Target, a MobA-like NTP transferase domain-containing protein from Paenibacillus: MSKRRAESGDVWALILAGGASRRMGEPKLLLPAPRGNLLQQTMHQVLAAGNVQMAVITAEGGPLRQEDTENVPAEWLTTSQAKRGLGASLAAGVRQLEARYAPAAIQIILGDQPEISPDAIRQVTEVFIQTGAKIVQARYDDRPAHPVLFAAPLFPELTKLDGDVGAKELLQQYREQIVEVKIFGNAPRDIDTPEEYARYRESAFSKI

Starting binder, an 80-residue minibinder: MRRFGEISEEFARLTVEYFVEDIERGVPFKRSQVELFLHSYYKFKGIKDVDPELRRRAERNKRRLEERYPGIVREFEREL

Backbone model:
Amino acid sequence: MSKRRAESGDVWALILAGGASRRMGEPKLLLPAPRGNLLQQTMHQVLAAGNVQMAVITAEGGPLRQEDTENVPAEWLTTSQAKRGLGASLAAGVRQLEARYAPAAIQIILGDQPEISPDAIRQVTEVFIQTGAKIVQARYDDRPAHPVLFAAPLFPELTKLDGDVGAKELLQQYREQIVEVKIFGNAPRDIDTPEEYARYRESAFSKI
Amino acid sequence: MRRFGEISEEFARLTVEYFVEDIERGVPFKRSQVELFLHSYYKFKGIKDVDPELRRRAERNKRRLEERYPGIVREFEREL
Repeated sequence: MSKRRAESGDVWALILAGGASRRMGEPKLLLPAPRGNLLQQTMHQVLAAGNVQMAVITAEGGPLRQEDTENVPAEWLTTSQAKRGLGASLAAGVRQLEARYAPAAIQIILGDQPEISPDAIRQVTEVFIQTGAKIVQARYDDRPAHPVLFAAPLFPELTKLDGDVGAKELLQQYREQIVEVKIFGNAPRDIDTPEEYARYRESAFSKI
Repeated sequence: MRRFGEISEEFARLTVEYFVEDIERGVPFKRSQVELFLHSYYKFKGIKDVDPELRRRAERNKRRLEERYPGIVREFEREL
């Protein structure tokens, strides 16, 4: 990190919207959510944080298109490597953002986590700006989880990722350098199965 | 069809079931959701052993969707 370069405008949230669930497939992100579809809901959580730039990376030639998110502002990135797995998509997104914008840091967010906390995104960014930490991760009551922020010095490590290996192994390697940010509540749920979507839908569309 | 690849019968049934609820409630749909419903609906029609009540609801609400979004439905069905 660099204090001279670390402002909120230099921090990006990268939403991983590539890869396929064998049970539900890529179109799952178009399933209904309160702010439109699941991807839009996740994007709106990022917008609500208010202190990051946003990018979405998805499969080149896949079913998701920028038009599916309508007027939500975000850089729309594609990769031919999405079928290789989550790690490949992450690596591709980091390479493209690095080449285009030279971010000070990138937060990783999963497109199938529409309940991700705007407060978590905001605080992870704020802690990075204040501390210059190389890795900042949300720590929920039940476990550490997304968002996970990586500062620019670690982008070479992120761009080496491939296959289904996400950032988890990299986090293990750098565990003593992780600054955790306490977030009250449970980690955001994934939506990978019909049962998980049914539970999400039941709570998300209720009048609570 | 070229927009969406193969989907499972489980996903098609799920999508039809929940979109039908939204259509019945008058929830506005985005173009992509109309397209996803139609893609799933035509897969759903081929599923054996579907609850006859769900099949009737799906057919009824597909007609409602046609009335609300006739242009999108015509475009989609032109490519079937």

The site centres on a largely hydrophobic stretch of the target comprising M24, P27, L30, L31 and P32. Target P63, R65 and D68 form one flank, and a helix bearing P194, Y197, A198 and R201 forms another. The binder meets these mainly with its N-terminal loop and first two helices. All structures and outcomes here are computed rather than measured. Each variant is built on, and compared with, the reference, meaning the best design so far.

The first variant, F4K+F11H, replaces two binder phenylalanines: loop residue F4, which rests on target P27, L30 and P63, and F11 in helix 1, which lies against target M24, P27, K28 and L31. With both swaps in place, the binder is predicted to underperform the reference by a wide margin. No reliable bound arrangement emerges, probably because polar side chains cover this hydrophobic surface poorly.

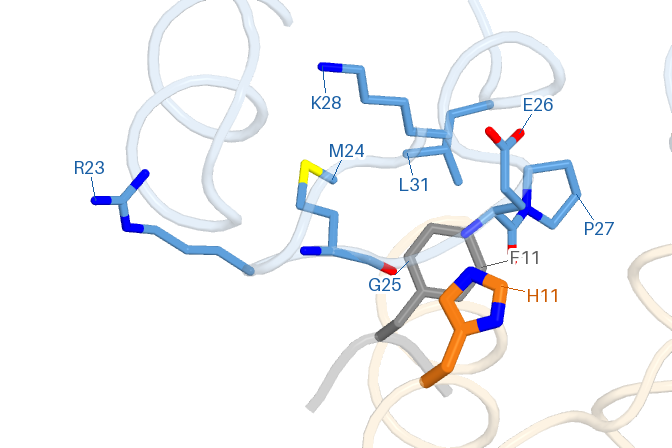
F11H, with the old side chain gray, the new one orange and target residues, including M24, P27, K28 and L31, blue. Only one of the repeated predictions is pictured each time, with dashes for its possible hydrogen bonds; the description keeps to bonds found in a majority of the models.

F11Y+L36F alters the same binder F11 along with L36, a helix 2 residue touching target L30. For this pair, the predicted binding verdict is unfavorable. The complex cannot be modelled with confidence; the added hydroxyl, the bulkier ring at position 36, or both may fit badly.

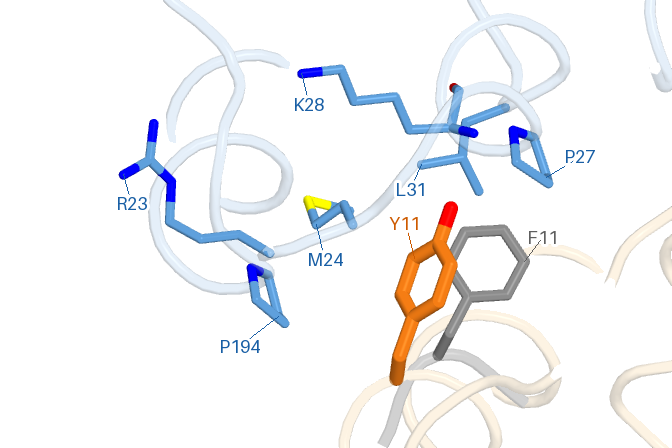
F11Y among target M24, P27, K28 and L31.

L36K changes only the binder leucine that meets target L30. As a result of this swap, much predicted affinity is lost. The binder finds no dependable placement, plausibly because a charge is costly to bury against leucine.

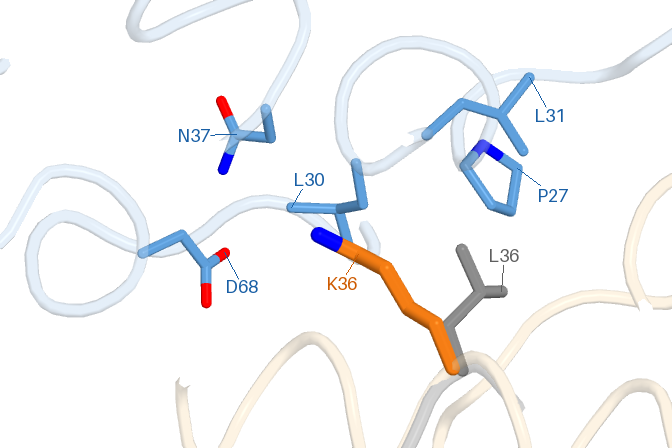
L36K laid onto the earlier design's pose, near target P27, L30 and L31.

E21R+D22E changes two acids in binder helix 1, each salt-bridged to target R201. This binder is expected to bind less avidly than the reference. Its pose is uncertain, but arginine could repel R201, and the longer glutamate could misplace the remaining carboxylate.

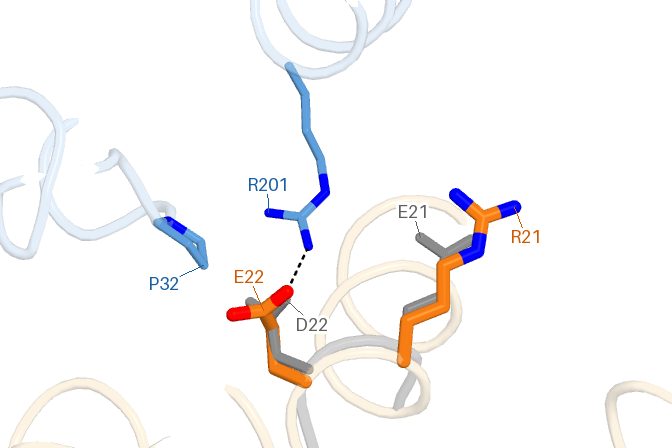
E21R and D22E beside target P32 and R201.

R25K+K30S replaces R25 in binder helix 1, close to the like-charged target R201, and loop residue K30, which lies against target E70 and forms a salt bridge with it. With these swaps in place, the binder far outperforms the reference in the prediction, and both are carried forward. K25 remains near R201, while S30 only grazes target D68. Binder Q33 gains a hydrogen bond to the backbone of target L30, and binder Y18 loses its backbone hydrogen bond to R201. Helix 2 may seat better, but the contacts neither explain so large a gain nor assign it to one swap.

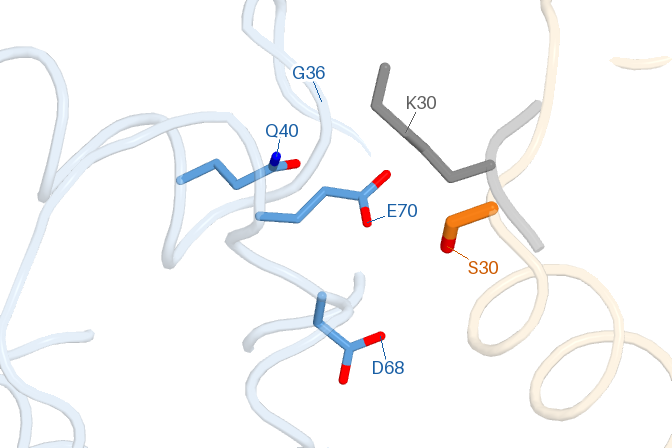
K30S with target G36, Q40, D68 and E70.

L14I+D22L alters L14 in binder helix 1, which contacts target L31, P194 and Y197, and D22, the partner of target R201. Here the computed verdict on binding is unfavorable. I14 keeps only P194, and L22 trades the salt bridge for contact with target P32. Either loss could be responsible.

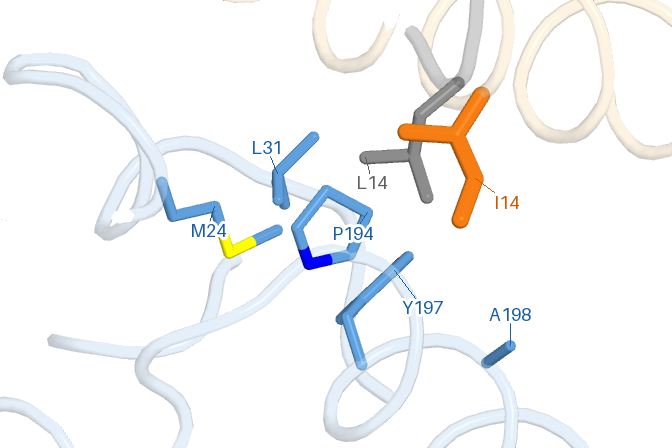
L14I near target L31, P194 and Y197.

D22N turns the binder aspartate paired with target R201 into a neutral amide of similar size. As a result, predicted affinity is lost. N22 still hydrogen-bonds to R201, which suggests that the charge itself matters.

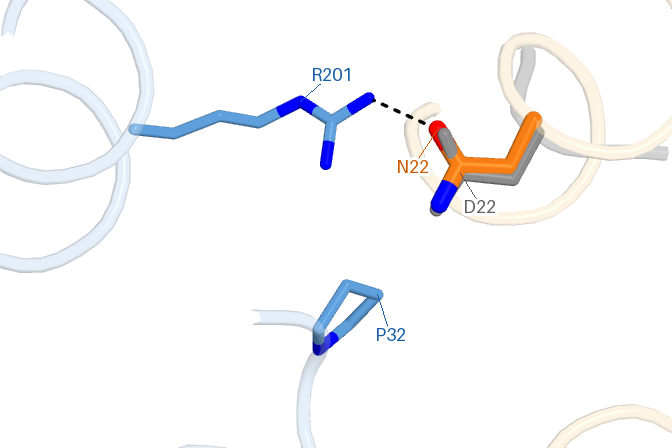
D22N beside target P32 and R201.

R3Y+D22R reverses that same charge and replaces binder loop residue R3, which hydrogen-bonds to the backbone of target P63, lies against the like-charged R65 and forms a salt bridge with D68. This binder is expected to bind far less avidly than the reference. No trustworthy pose results, perhaps because both flanks lose a salt bridge and R22 repels target R201.

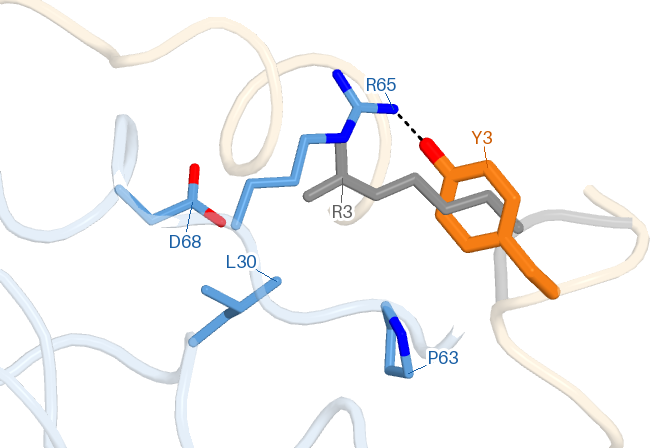
R3Y with target L30, P63, R65 and D68.

L14Y+D22N enlarges the binder leucine touching target L31, P194 and Y197 and again neutralizes the partner of target R201. With both in place, the modelled binder falls far short of the reference. Y14 touches the same residues as the leucine, and N22 hydrogen-bonds to R201. Since D22N alone costs less, the tyrosine probably adds a penalty, though its contacts do not show why.

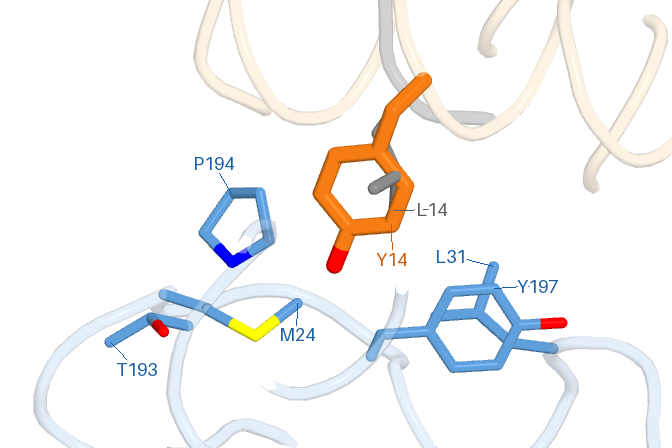
L14Y near target L31, P194 and Y197.

E79R reverses a charge in binder helix 4, at a position with no lasting target contact. The predicted binding verdict is neutral, and the swap is not kept. R79 also makes no lasting contact, consistent with a position outside the interface.

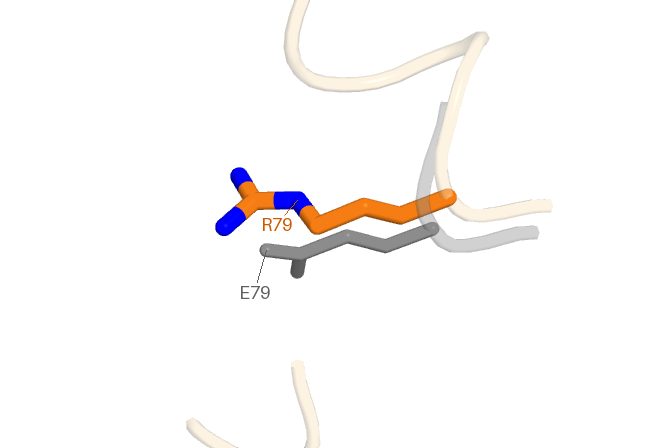
E79R, with no target residue close enough to draw.

F4Y adds a hydroxyl to the binder ring resting on target P27, L30 and P63. As a result, computed affinity drops sharply. Y4 retains P27 and P63 but leaves L30, and neighboring binder R3 loses its hydrogen bond to target P63 and its salt bridge with D68. Binder E10 no longer sits near the like-charged target E195, which evidently does not compensate. The hydroxyl seems to displace the loop.

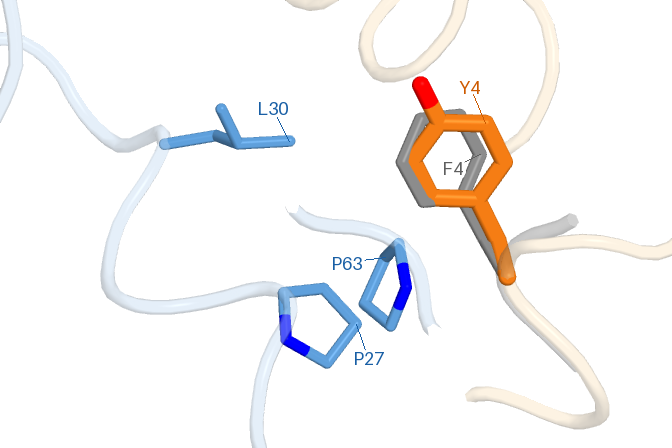
F4Y against target P27, L30 and P63.

S8A+E21R changes binder loop residue S8, which has no persistent contact in the reference, and E21, salt-bridged to target R201. This binder is expected to bind far less avidly than the reference. Its placement is unresolved. Charge reversal beside R201 is the likelier cause, although E21R is never tested alone.

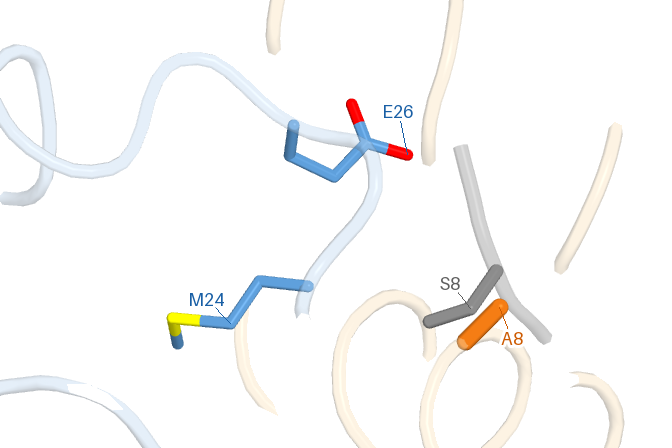
S8A near target M24 and E26.

S32F+Q33D alters binder helix 2, where S32 touches target L30 and hydrogen-bonds to D68, and Q33 hydrogen-bonds to the target backbone at L30 and G36. With this pair in place, the binder is predicted to underperform the reference severely. No convincing complex is obtained. Phenylalanine may be too bulky, and aspartate cannot donate hydrogen bonds to backbone carbonyls as glutamine can.

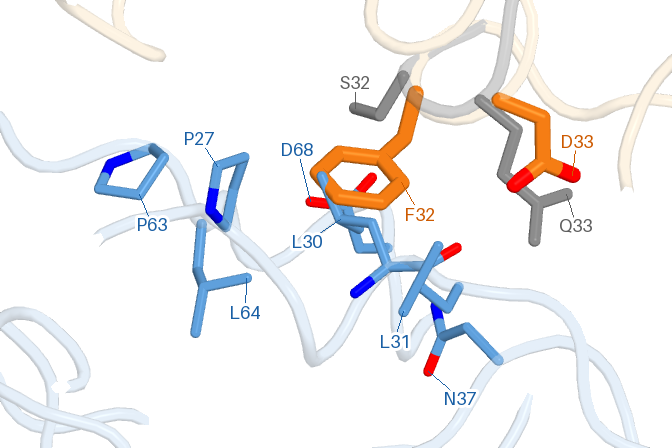
S32F and Q33D laid onto the earlier design's pose, near target L30, N37 and D68.

R3Q+I7M changes two binder loop residues: R3, which engages target P63, R65 and D68, and I7, which has no stable partner. The modelled verdict on binding is unfavorable. Q3 merely brushes target G62 and P63, and M7 gains no partner, so the lost arginine interactions are the probable cause.

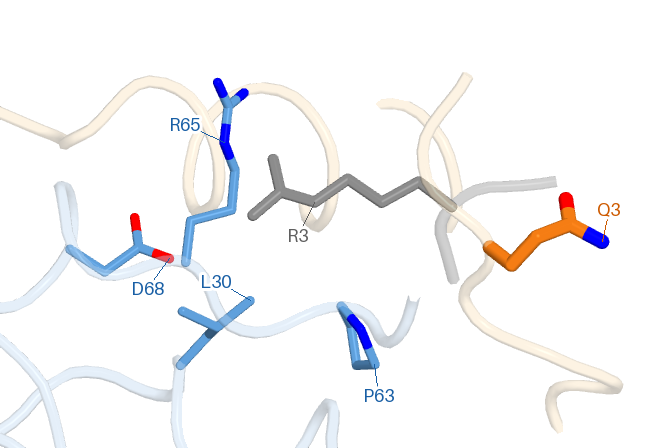
R3Q with target L30, P63, R65 and D68.

V27M lengthens a binder loop residue that makes no sustained target contact. As a result, predicted affinity is gained, and this variant becomes the reference. M27 just reaches target F205. The flexible side chain may extend the hydrophobic interface, though so light a contact is only a partial explanation.

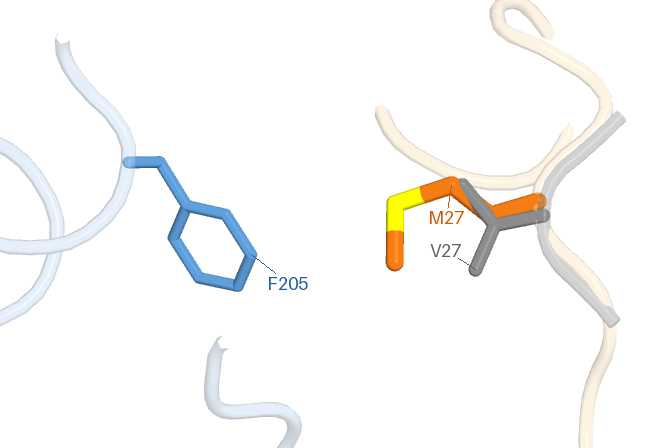
V27M beside target F205.

Y18A+G71R truncates Y18 in binder helix 1, which lies along target Y197, A198 and R201, and replaces G71 in helix 4, which has no regular contact. This binder is expected to bind about as avidly as the reference, and neither swap is kept. A18 touches R201 and makes a backbone hydrogen bond to it, while R71 stays unengaged. The ring may be dispensable, or its loss may be offset.

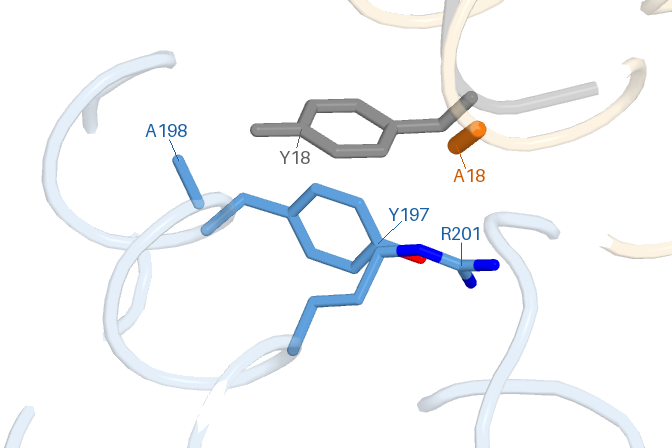
Y18A with target Y197, A198 and R201.

D22A+G71R combines the same swap outside the interface with removal of the binder carboxylate at position 22, paired with target R201. With both in place, the binder falls far below the reference in predicted binding. A22 touches target P32 and binder M27 settles against target F205, but the salt bridge is gone. R71 again makes no lasting contact, so the missing charge is the likely cause.

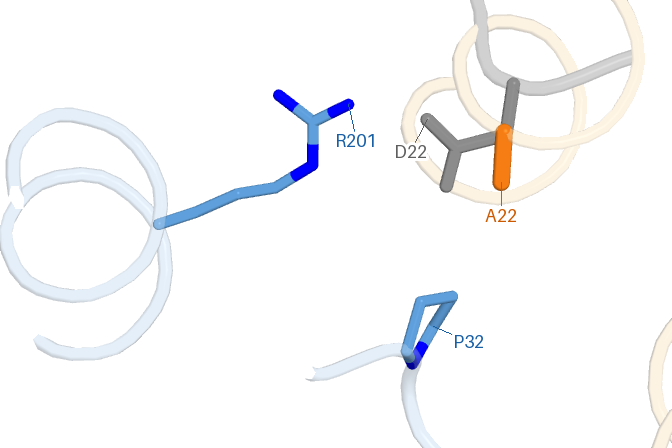
D22A beside target P32 and R201.

The best design overall is R25K+V27M+K30S, which has a confidently modelled interface and is predicted to bind far better than the starting binder.

Final sequence: MRRFGEISEEFARLTVEYFVEDIEKGMPFSRSQVELFLHSYYKFKGIKDVDPELRRRAERNKRRLEERYPGIVREFEREL

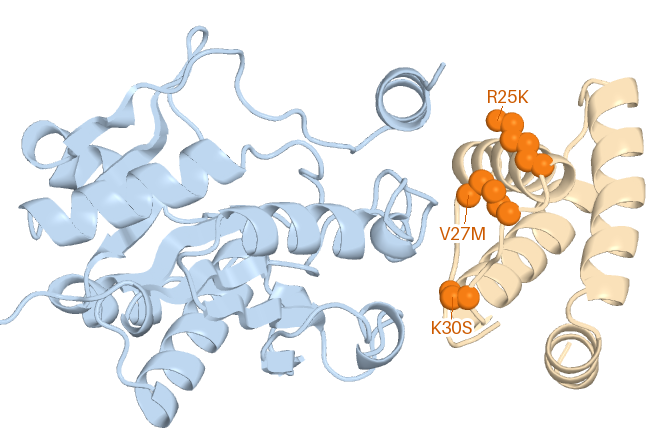
The whole final complex, with the target pale blue, the binder pale orange and the side chains that differ from the start as orange spheres.

The predictions favor a binder with a closely fitted hydrophobic centre: phenylalanines at positions 4 and 11 and leucine at 36 over the target surface around P27, L30 and L31, and leucine at 14 against target P194 and Y197. On the flanks, they favor arginine at binder position 3 for target P63 and D68, and acids at 21 and 22 for target R201, with the clearest evidence for D22. Binder S32 and Q33 appear to suit their hydrogen-bonding roles, though they are tested only together. The binder's K25 and S30 are favored as a pair, as is methionine at 27, while positions 18, 71 and 79 seem tolerant. The changes to avoid are a hydroxyl on the ring at position 4, a positive charge at 36, loss of the negative charge at 22 and, less directly shown, arginine at 21 or tyrosine at 14.